User: What does the starting design look like, and how does it sit on its target?

Target, an HTH merR-type domain-containing protein from a Bacteroidota bacterium: MPSTKRYYTLSEIATLLHVPEYQARRWVRLFLALPPRKMYRIPAESLPLLQKVRTGVYVHRLRGQELRAFVEGKANLPTAVDYPTLLRTLLAEIEACLKELGDPPLKEP

Starting binder, an 82-residue minibinder: MSVEELMKKTKKALKKWLKEFEKLMKKKGSASPKEKAKIKRAIDRKATIKARLHDFKEIAKDDKELADFFRRNIKEVDKVKN

Modelled complex:
């Protein structure tokens, strides 16, 4: 749905991008060159950039300088989402958390 | 392993972990220093898992079944209090 708003809050950006607010805040700080604020007013024209950040992170699994290069148009990475790999990653994370709960502190190195 | 099998395993593992998390949270009031460290780490892990579920829900937004799977699991995590 097209929006007539000129500015969005972080909560609105998080909703539009379907991400947690802390993630939207991080991306705003890293990619929009806005000073840290309690109450951001994010220009509506920034939404395509934030969507590109989202694509780089979630579709291409990029971080750091690779993500920045992608967002800035210095890299082309058209990759289909690999859902089995995403699920394996999540499952492994949860299984590691289960192991942490069951493991006593290991003896000294 | 198929997406369906991975979804079943992930749900099962999450439910098991959330049950163990609840048991650990019951020990808060009488926790030893070692148990307090374990409790703090578990709370951090819960936040991380929830964030990951949100990330993956977004990745899967064009696949209704997967997006719904992640959404339902986020609800399960939210039902469990620290």
């Amino acid at each position: 749905m097209p929006s007539t708003k000129r500015y969005y809050t972080l909560s609105e950006i998080a909703t539009l991008l379907h991400v947690p607010e802390y993630q939207a805040r991080r991306w705003v700080r890293l990619f929009l060159a806005l000073p840290p604020r309690k109450m951001y007013r994010i220009p509506a024209e920034s939404l395509p950039l934030l969507q590109k950040v989202r694509t780089g992170v979630y579709v291409h699994r990029l971080r750091g300088q690779e993500l920045r290069a992608f967002v800035e148009g210095k890299a082309n990475l058209p990759t289909a989402v690999d859902y089995p790999t995403l699920l394996r990653t999540l499952l492994a994370e949860i299984e590691a958390c289960l192991k942490e709960l069951g493991d006593p502190p290991l003896k000294e190195p | 392993m198929s997406v369906e099998e991975l979804m079943k395993k992930t749900k099962k593992a999450l439910k098991k972990w959330l049950k163990e998390f609840e048991k650990l949270m019951k020990k808060k009031g009488s926790a030893s220093p070692k148990e307090k460290a374990k409790i703090k780490r578990a709370i951090d892990r819960k936040a991380t898992i929830k964030a990951r579920l949100h990330d993956f829900k977004e990745i899967a937004k064009d696949d209704k079944e997967l997006a719904d799977f992640f959404r339902r699991n986020i609800k399960e995590v939210d039902k469990v209090k620290n």

Reply: All structures and outcomes here are computed predictions, with no assay behind them. The binder's three helices meet a hydrophobic stripe on the target, running from Y83 to L101. Helix 1 lies along target L87, L91, I94 and L98. Helix 2 shares that stripe and forms salt bridges from R45 and R52 to target E100 and E93. Helix 3 covers the end around target Y83.

User: In the first round, is there any binding benefit from D44L/L66M?

Reply: Yes, a predicted benefit, and this becomes the best design so far. In helix 3, M66 keeps the leucine's contact with target Y83 and also reaches L87, perhaps because methionine is longer and more flexible. Binder D63 and F69 join that patch. Position 44 in helix 2 has no steady contact either way, but neither substitution is isolated.

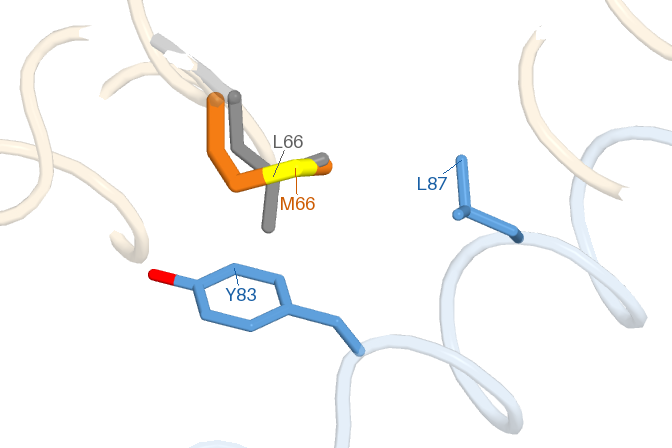
L66M near target Y83 and L87, with the old side chain gray, the new one orange and target residues blue. Throughout, dashed lines are the polar contacts of just the one model drawn; the text goes by what most predictions agree on, which may be fewer bonds.

User: How does F56Y change affinity for the target?

Reply: It probably leaves it unchanged, so F56 stays. Both rings pack from helix 2 against target L86 and L90, and the added hydroxyl finds no partner.

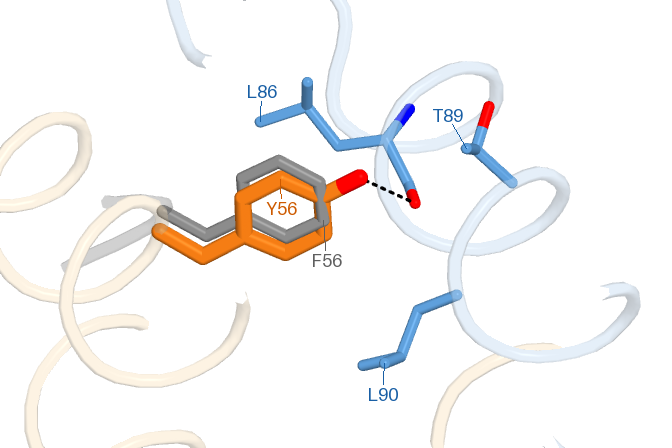
F56Y beside target L86, T89 and L90.

User: Would K38F/L53W hurt the binder's grip?

Reply: Yes, it is predicted to weaken binding, and is dropped. In helix 2, F38 packs on target E100 and L101 but cannot make the lysine's hydrogen bond to the L101 backbone. W53 presses on target L90, which leucine only grazes, while binder F69 loses target L87. The lost bond or the added bulk could be responsible.

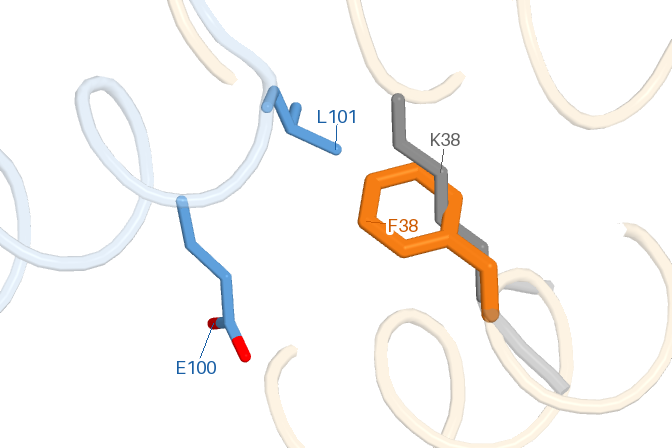
K38F near target E100 and L101.

User: Does W17F bring any benefit?

Reply: No predicted benefit and no harm, so W17 stays. Phenylalanine covers the same target residues from helix 1: C97, L98 and L101. The smaller ring seems sufficient for this hydrophobic patch.

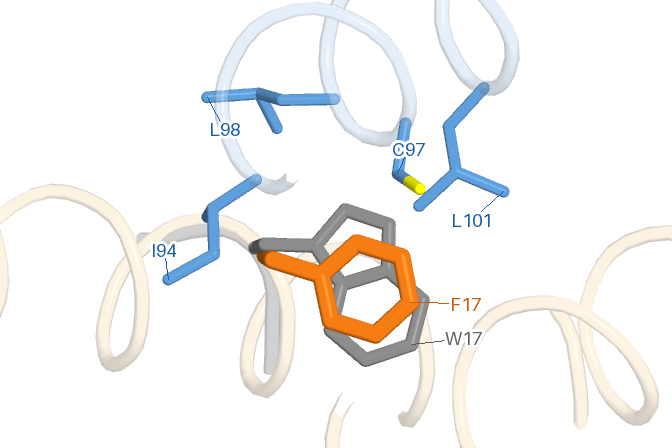
W17F among target I94, C97, L98 and L101.

User: What does L6Y/L14K do to affinity?

Reply: It probably lowers it sharply, and the pair is discarded. In helix 1, L6 nestles among target P84, L87 and R88, and L14 touches I94. The variant has no reliable pose, so I can only infer that a bulky ring or a charge suits these hydrophobic contacts poorly.

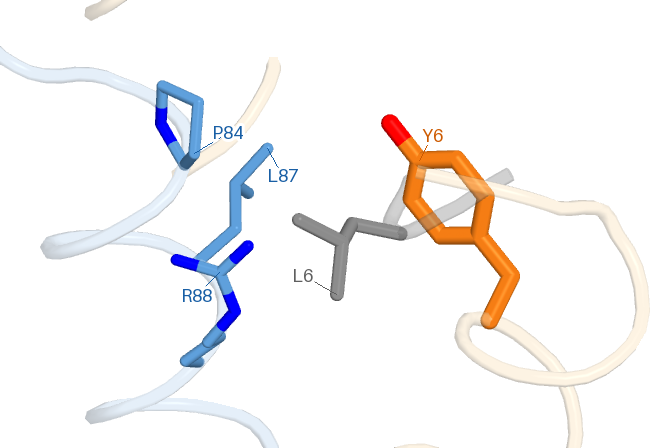
L6Y laid onto the earlier pose, near target P84, L87 and R88.

User: Would R45L/L53R loosen the grip?

Reply: Yes, severely in the prediction, so neither is kept. No dependable pose emerges. Leucine cannot replace the salt bridge from R45 to target E100, and R53 puts a charge where leucine brushes hydrophobic target L90. Either might be costly.

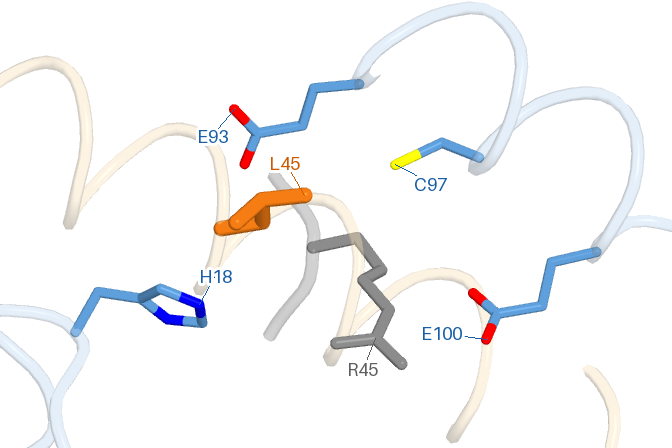
R45L laid onto the earlier pose, near target E93, C97 and E100.

User: Any benefit from W17Y/R52Y/A60R?

Reply: None. It is a predicted liability and is set aside. Y17 keeps the tryptophan's contacts. Y52 gives up the salt bridge to target E93 for a hydrogen bond to R54 and new packing. R60 bonds to the backbone of target V81, while binder I59 loses target V81 and L86. The new bonds may not repay those losses.

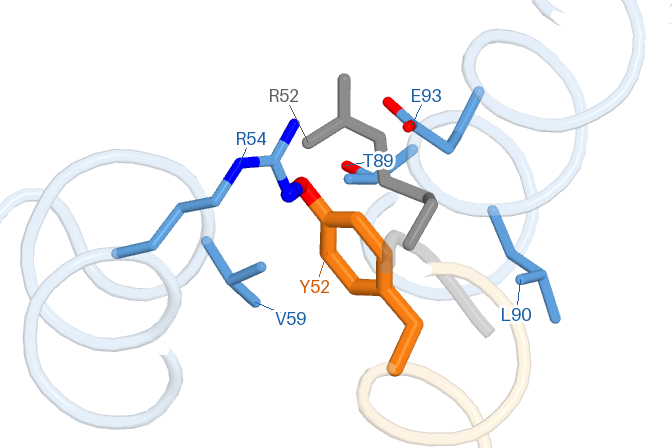
R52Y among target R54, V59, T89, L90 and E93.

User: How does E20L/F21Y/M66F affect affinity?

Reply: It probably stays about level, and nothing carries forward. In helix 1, L20 packs on target L101, which glutamate only skims, and position 21 remains peripheral. F66 holds target Y83 but loses L87. The gain and loss may cancel.

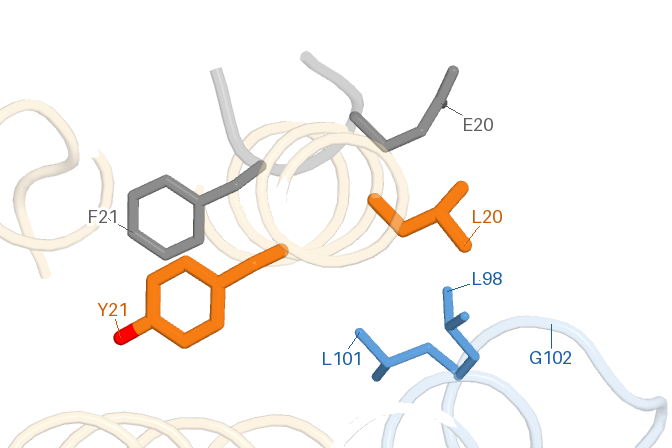
E20L and F21Y near target L98 and L101.

User: Would D55A/F56Y/A60S hurt the grip?

Reply: No, it is expected to improve it, making this the best design so far. In helix 2, A55 sheds a charge and lightly meets target R54, Y58 and V59. Y56 keeps target L86 and L90, adds V59 and hydrogen-bonds to the L86 backbone. S60 adds a hydrogen bond to target Y83, and binder L44 now reaches target Y22. F56Y alone is neutral in round 2, so any contribution from it seems to depend on its companions.

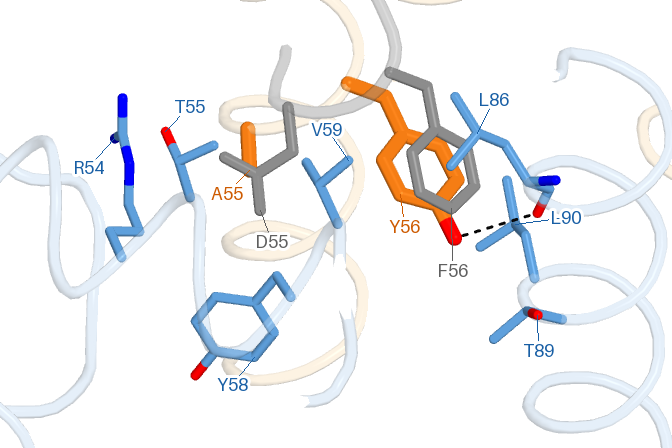
F56Y and D55A near target R54, Y58, V59, L86 and L90.

User: Is anything gained from A13I/Y56G?

Reply: No. It is a major predicted liability, with no trustworthy pose, and is dropped. Glycine removes the ring and hydrogen bond at target L86, and tends to destabilize helices. In helix 1, isoleucine may also crowd the place where alanine meets target I94.

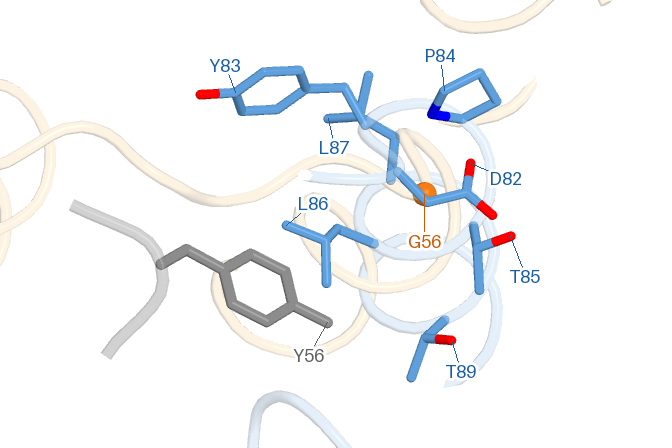
Y56G laid onto the earlier pose, near target Y83, L86 and T89.

User: How does M7W/A13V/A55L change affinity?

Reply: It probably lowers it greatly, so all three go. W7 largely loses the methionine's contact with target L87. V13 adds target L91 and E95 to I94, and L55 packs on target R54 and Y58. But the pose shifts, and binder R41 loses its salt bridge to target E100. The larger side chains may push the binder out of place.

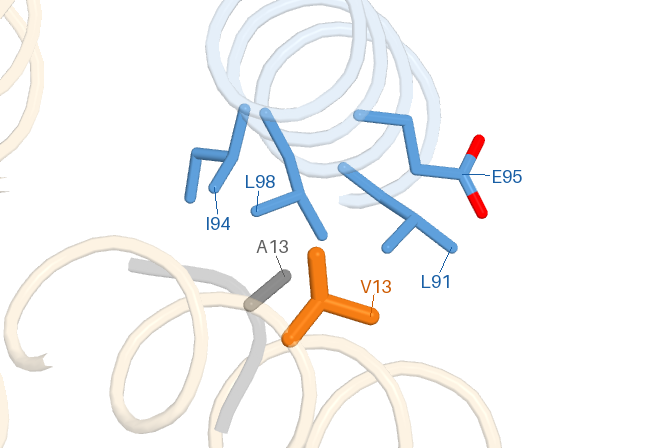
A13V among target L91, I94, E95 and L98.

User: Would L6I/E58R/D63N weaken the hold?

Reply: Yes, drastically by prediction, and the set is discarded. With no reliable pose, the causes are inferred. E58 in helix 2 forms a salt bridge with target R54, which arginine would repel. The other substitutions alter the branching against target L87 and the loop's charge beside target Y83.

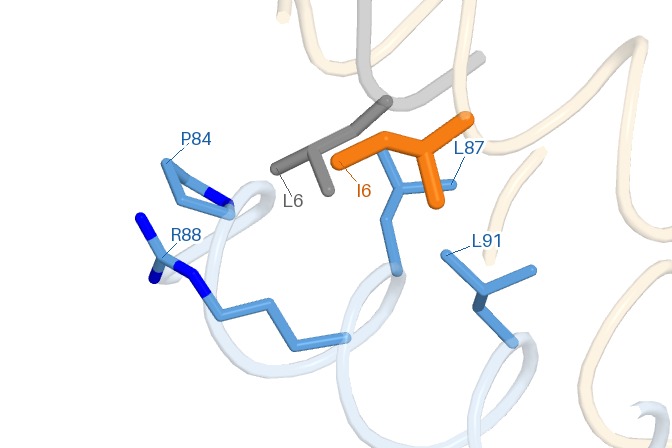
L6I laid onto the earlier pose, near target P84, L87, R88 and L91.

User: Any benefit from K16R/L53F/F70N?

Reply: None. The computed loss is large, and nothing is kept. R16 touches target L98 just as lysine does, and F53 leans more fully on target L90. N70 in helix 3 loses the phenylalanine's contacts with target Y83 and L87. That missing ring is a plausible cause, though not an isolated one.

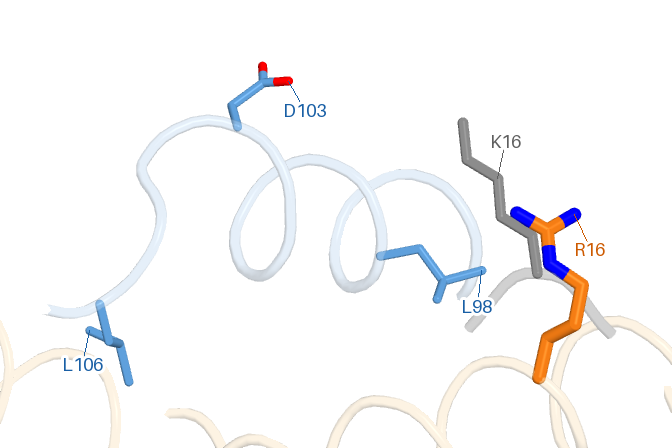
K16R near target L98, D103 and L106.

User: How does W17F affect affinity in the current design?

Reply: It probably leaves it unchanged again, and W17 remains. Both rings cover target C97 and L98. Phenylalanine also reaches L101, with no evident payoff.

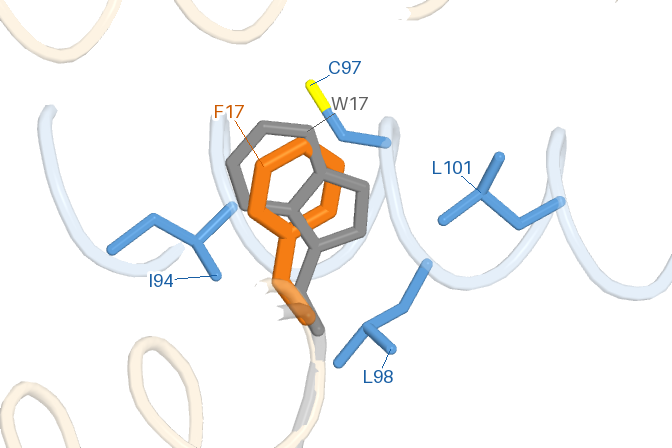
W17F beside target I94, C97, L98 and L101.

User: Would T48I hurt the grip?

Reply: Yes, binding is predicted to weaken, so it is dropped. Threonine in helix 2 grazes target Y58 and E93, and isoleucine grazes only E93. Such faint contacts explain little, though a nonpolar side chain may suit these polar neighbors poorly.

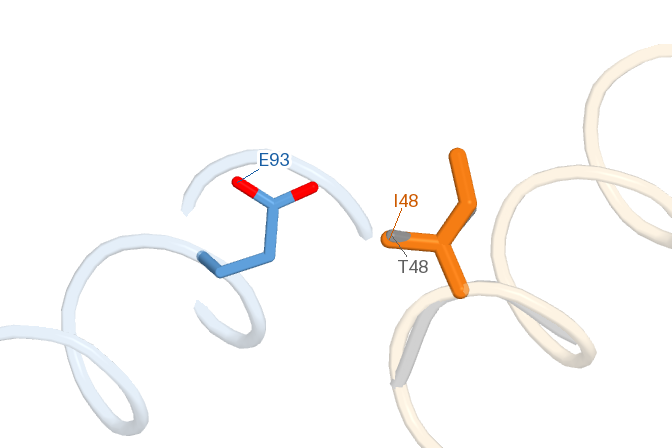
T48I near target E93.

User: Does E58Y offer any benefit?

Reply: No, it is a severe predicted liability and is not kept. Tyrosine cannot form the glutamate's salt bridge with target R54, and no convincing pose remains. As this substitution comes alone, it suggests the charge pair matters, consistent with round 12.

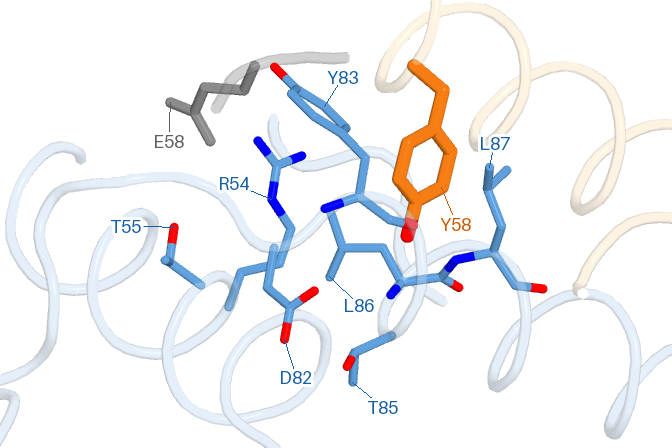
E58Y laid onto the earlier pose, near target R54, T55 and L86.

User: What does L24Y/A51L/R52H do to affinity?

Reply: It probably lowers it steeply, and the set is abandoned. There is no dependable pose to inspect. Binder L24 only skims target L101, but A51 sits against target V19 and Y58, where leucine may not fit. Histidine is probably too short and too weakly charged to replace the arginine's bonds to target E93 and the Y58 backbone.

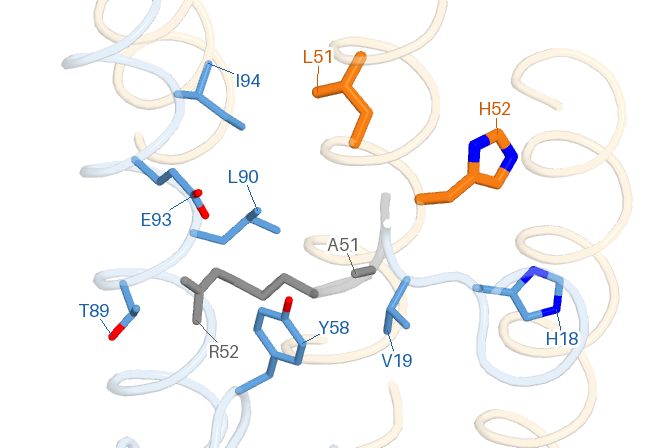
A51L and R52H laid onto the earlier pose, near target V19, Y58, L90 and E93.

User: Would S60P/F70N harm the grip?

Reply: Yes, heavily in the model, so both are dropped. P60 loses the serine's hydrogen bond and packing with target Y83, and proline may distort helix 2. N70 again gives up target Y83 and L87, so Y83 loses two partners at once.

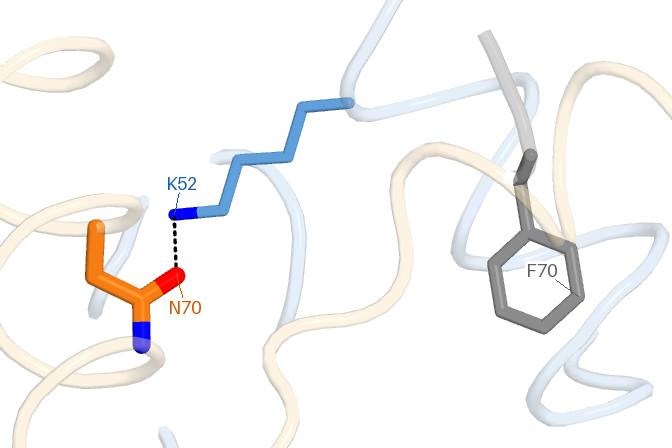
F70N, with target K52 drawn.

User: Any binding benefit from T48E?

Reply: Yes, a predicted benefit, and it is kept. Where threonine makes only glancing contacts, glutamate hydrogen-bonds to target Y22 and Y58, and binder A55 settles against Y58. A longer side chain that accepts hydrogen bonds seems to suit these tyrosines, which also fits the poorer result with isoleucine.

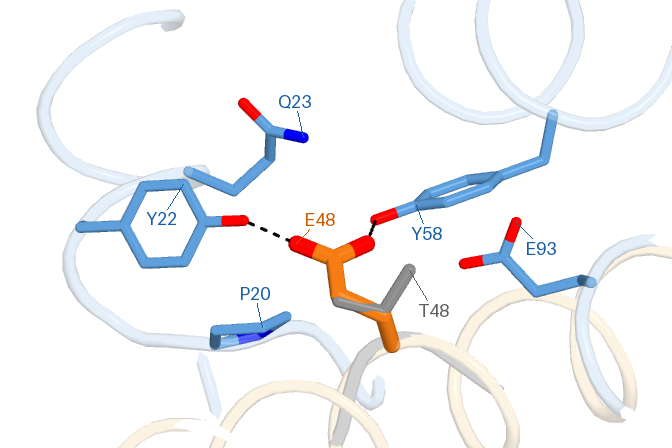
T48E among target P20, Y22, Q23, Y58 and E93.

User: Which design comes out best overall?

Reply: The one carrying D44L/T48E/D55A/F56Y/A60S/L66M. It is predicted to bind far better than the start, with a confidently modelled interface.

Final sequence: MSVEELMKKTKKALKKWLKEFEKLMKKKGSASPKEKAKIKRAILRKAEIKARLHAYKEISKDDKEMADFFRRNIKEVDKVKN

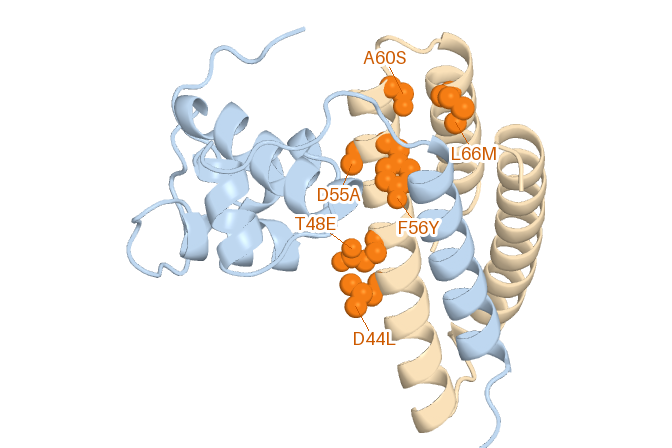
The final complex, with the target pale blue, the binder pale orange and the side chains that differ from the start as orange spheres.

User: What does this target want from a binder?

Reply: The predictions favor hydrophobic cover along the target's stripe from Y83 to L101. On the binder, that means L6, M7 and L14, a ring at 17 (tryptophan or phenylalanine), and Y56, M66 and F70 toward the target's Y83 end. Small residues at binder 13, 51 and 55 appear to let the helices sit close.

Around the stripe, they favor matched polar partners: binder E48 for target Y22 and Y58, E58 for target R54, S60 for target Y83, R41 and R45 for the target's glutamates, and R52 for the target Y58 backbone. The preferences at 48 and 58 rest on single substitutions, while most others are inferred from combinations.

The predictions argue against losing the acid at binder 58 or putting isoleucine at 48. More tentatively, avoid enlarging the small positions or 53, adding charge against the stripe, removing the rings at 56 and 70, or placing glycine or proline in helix 2.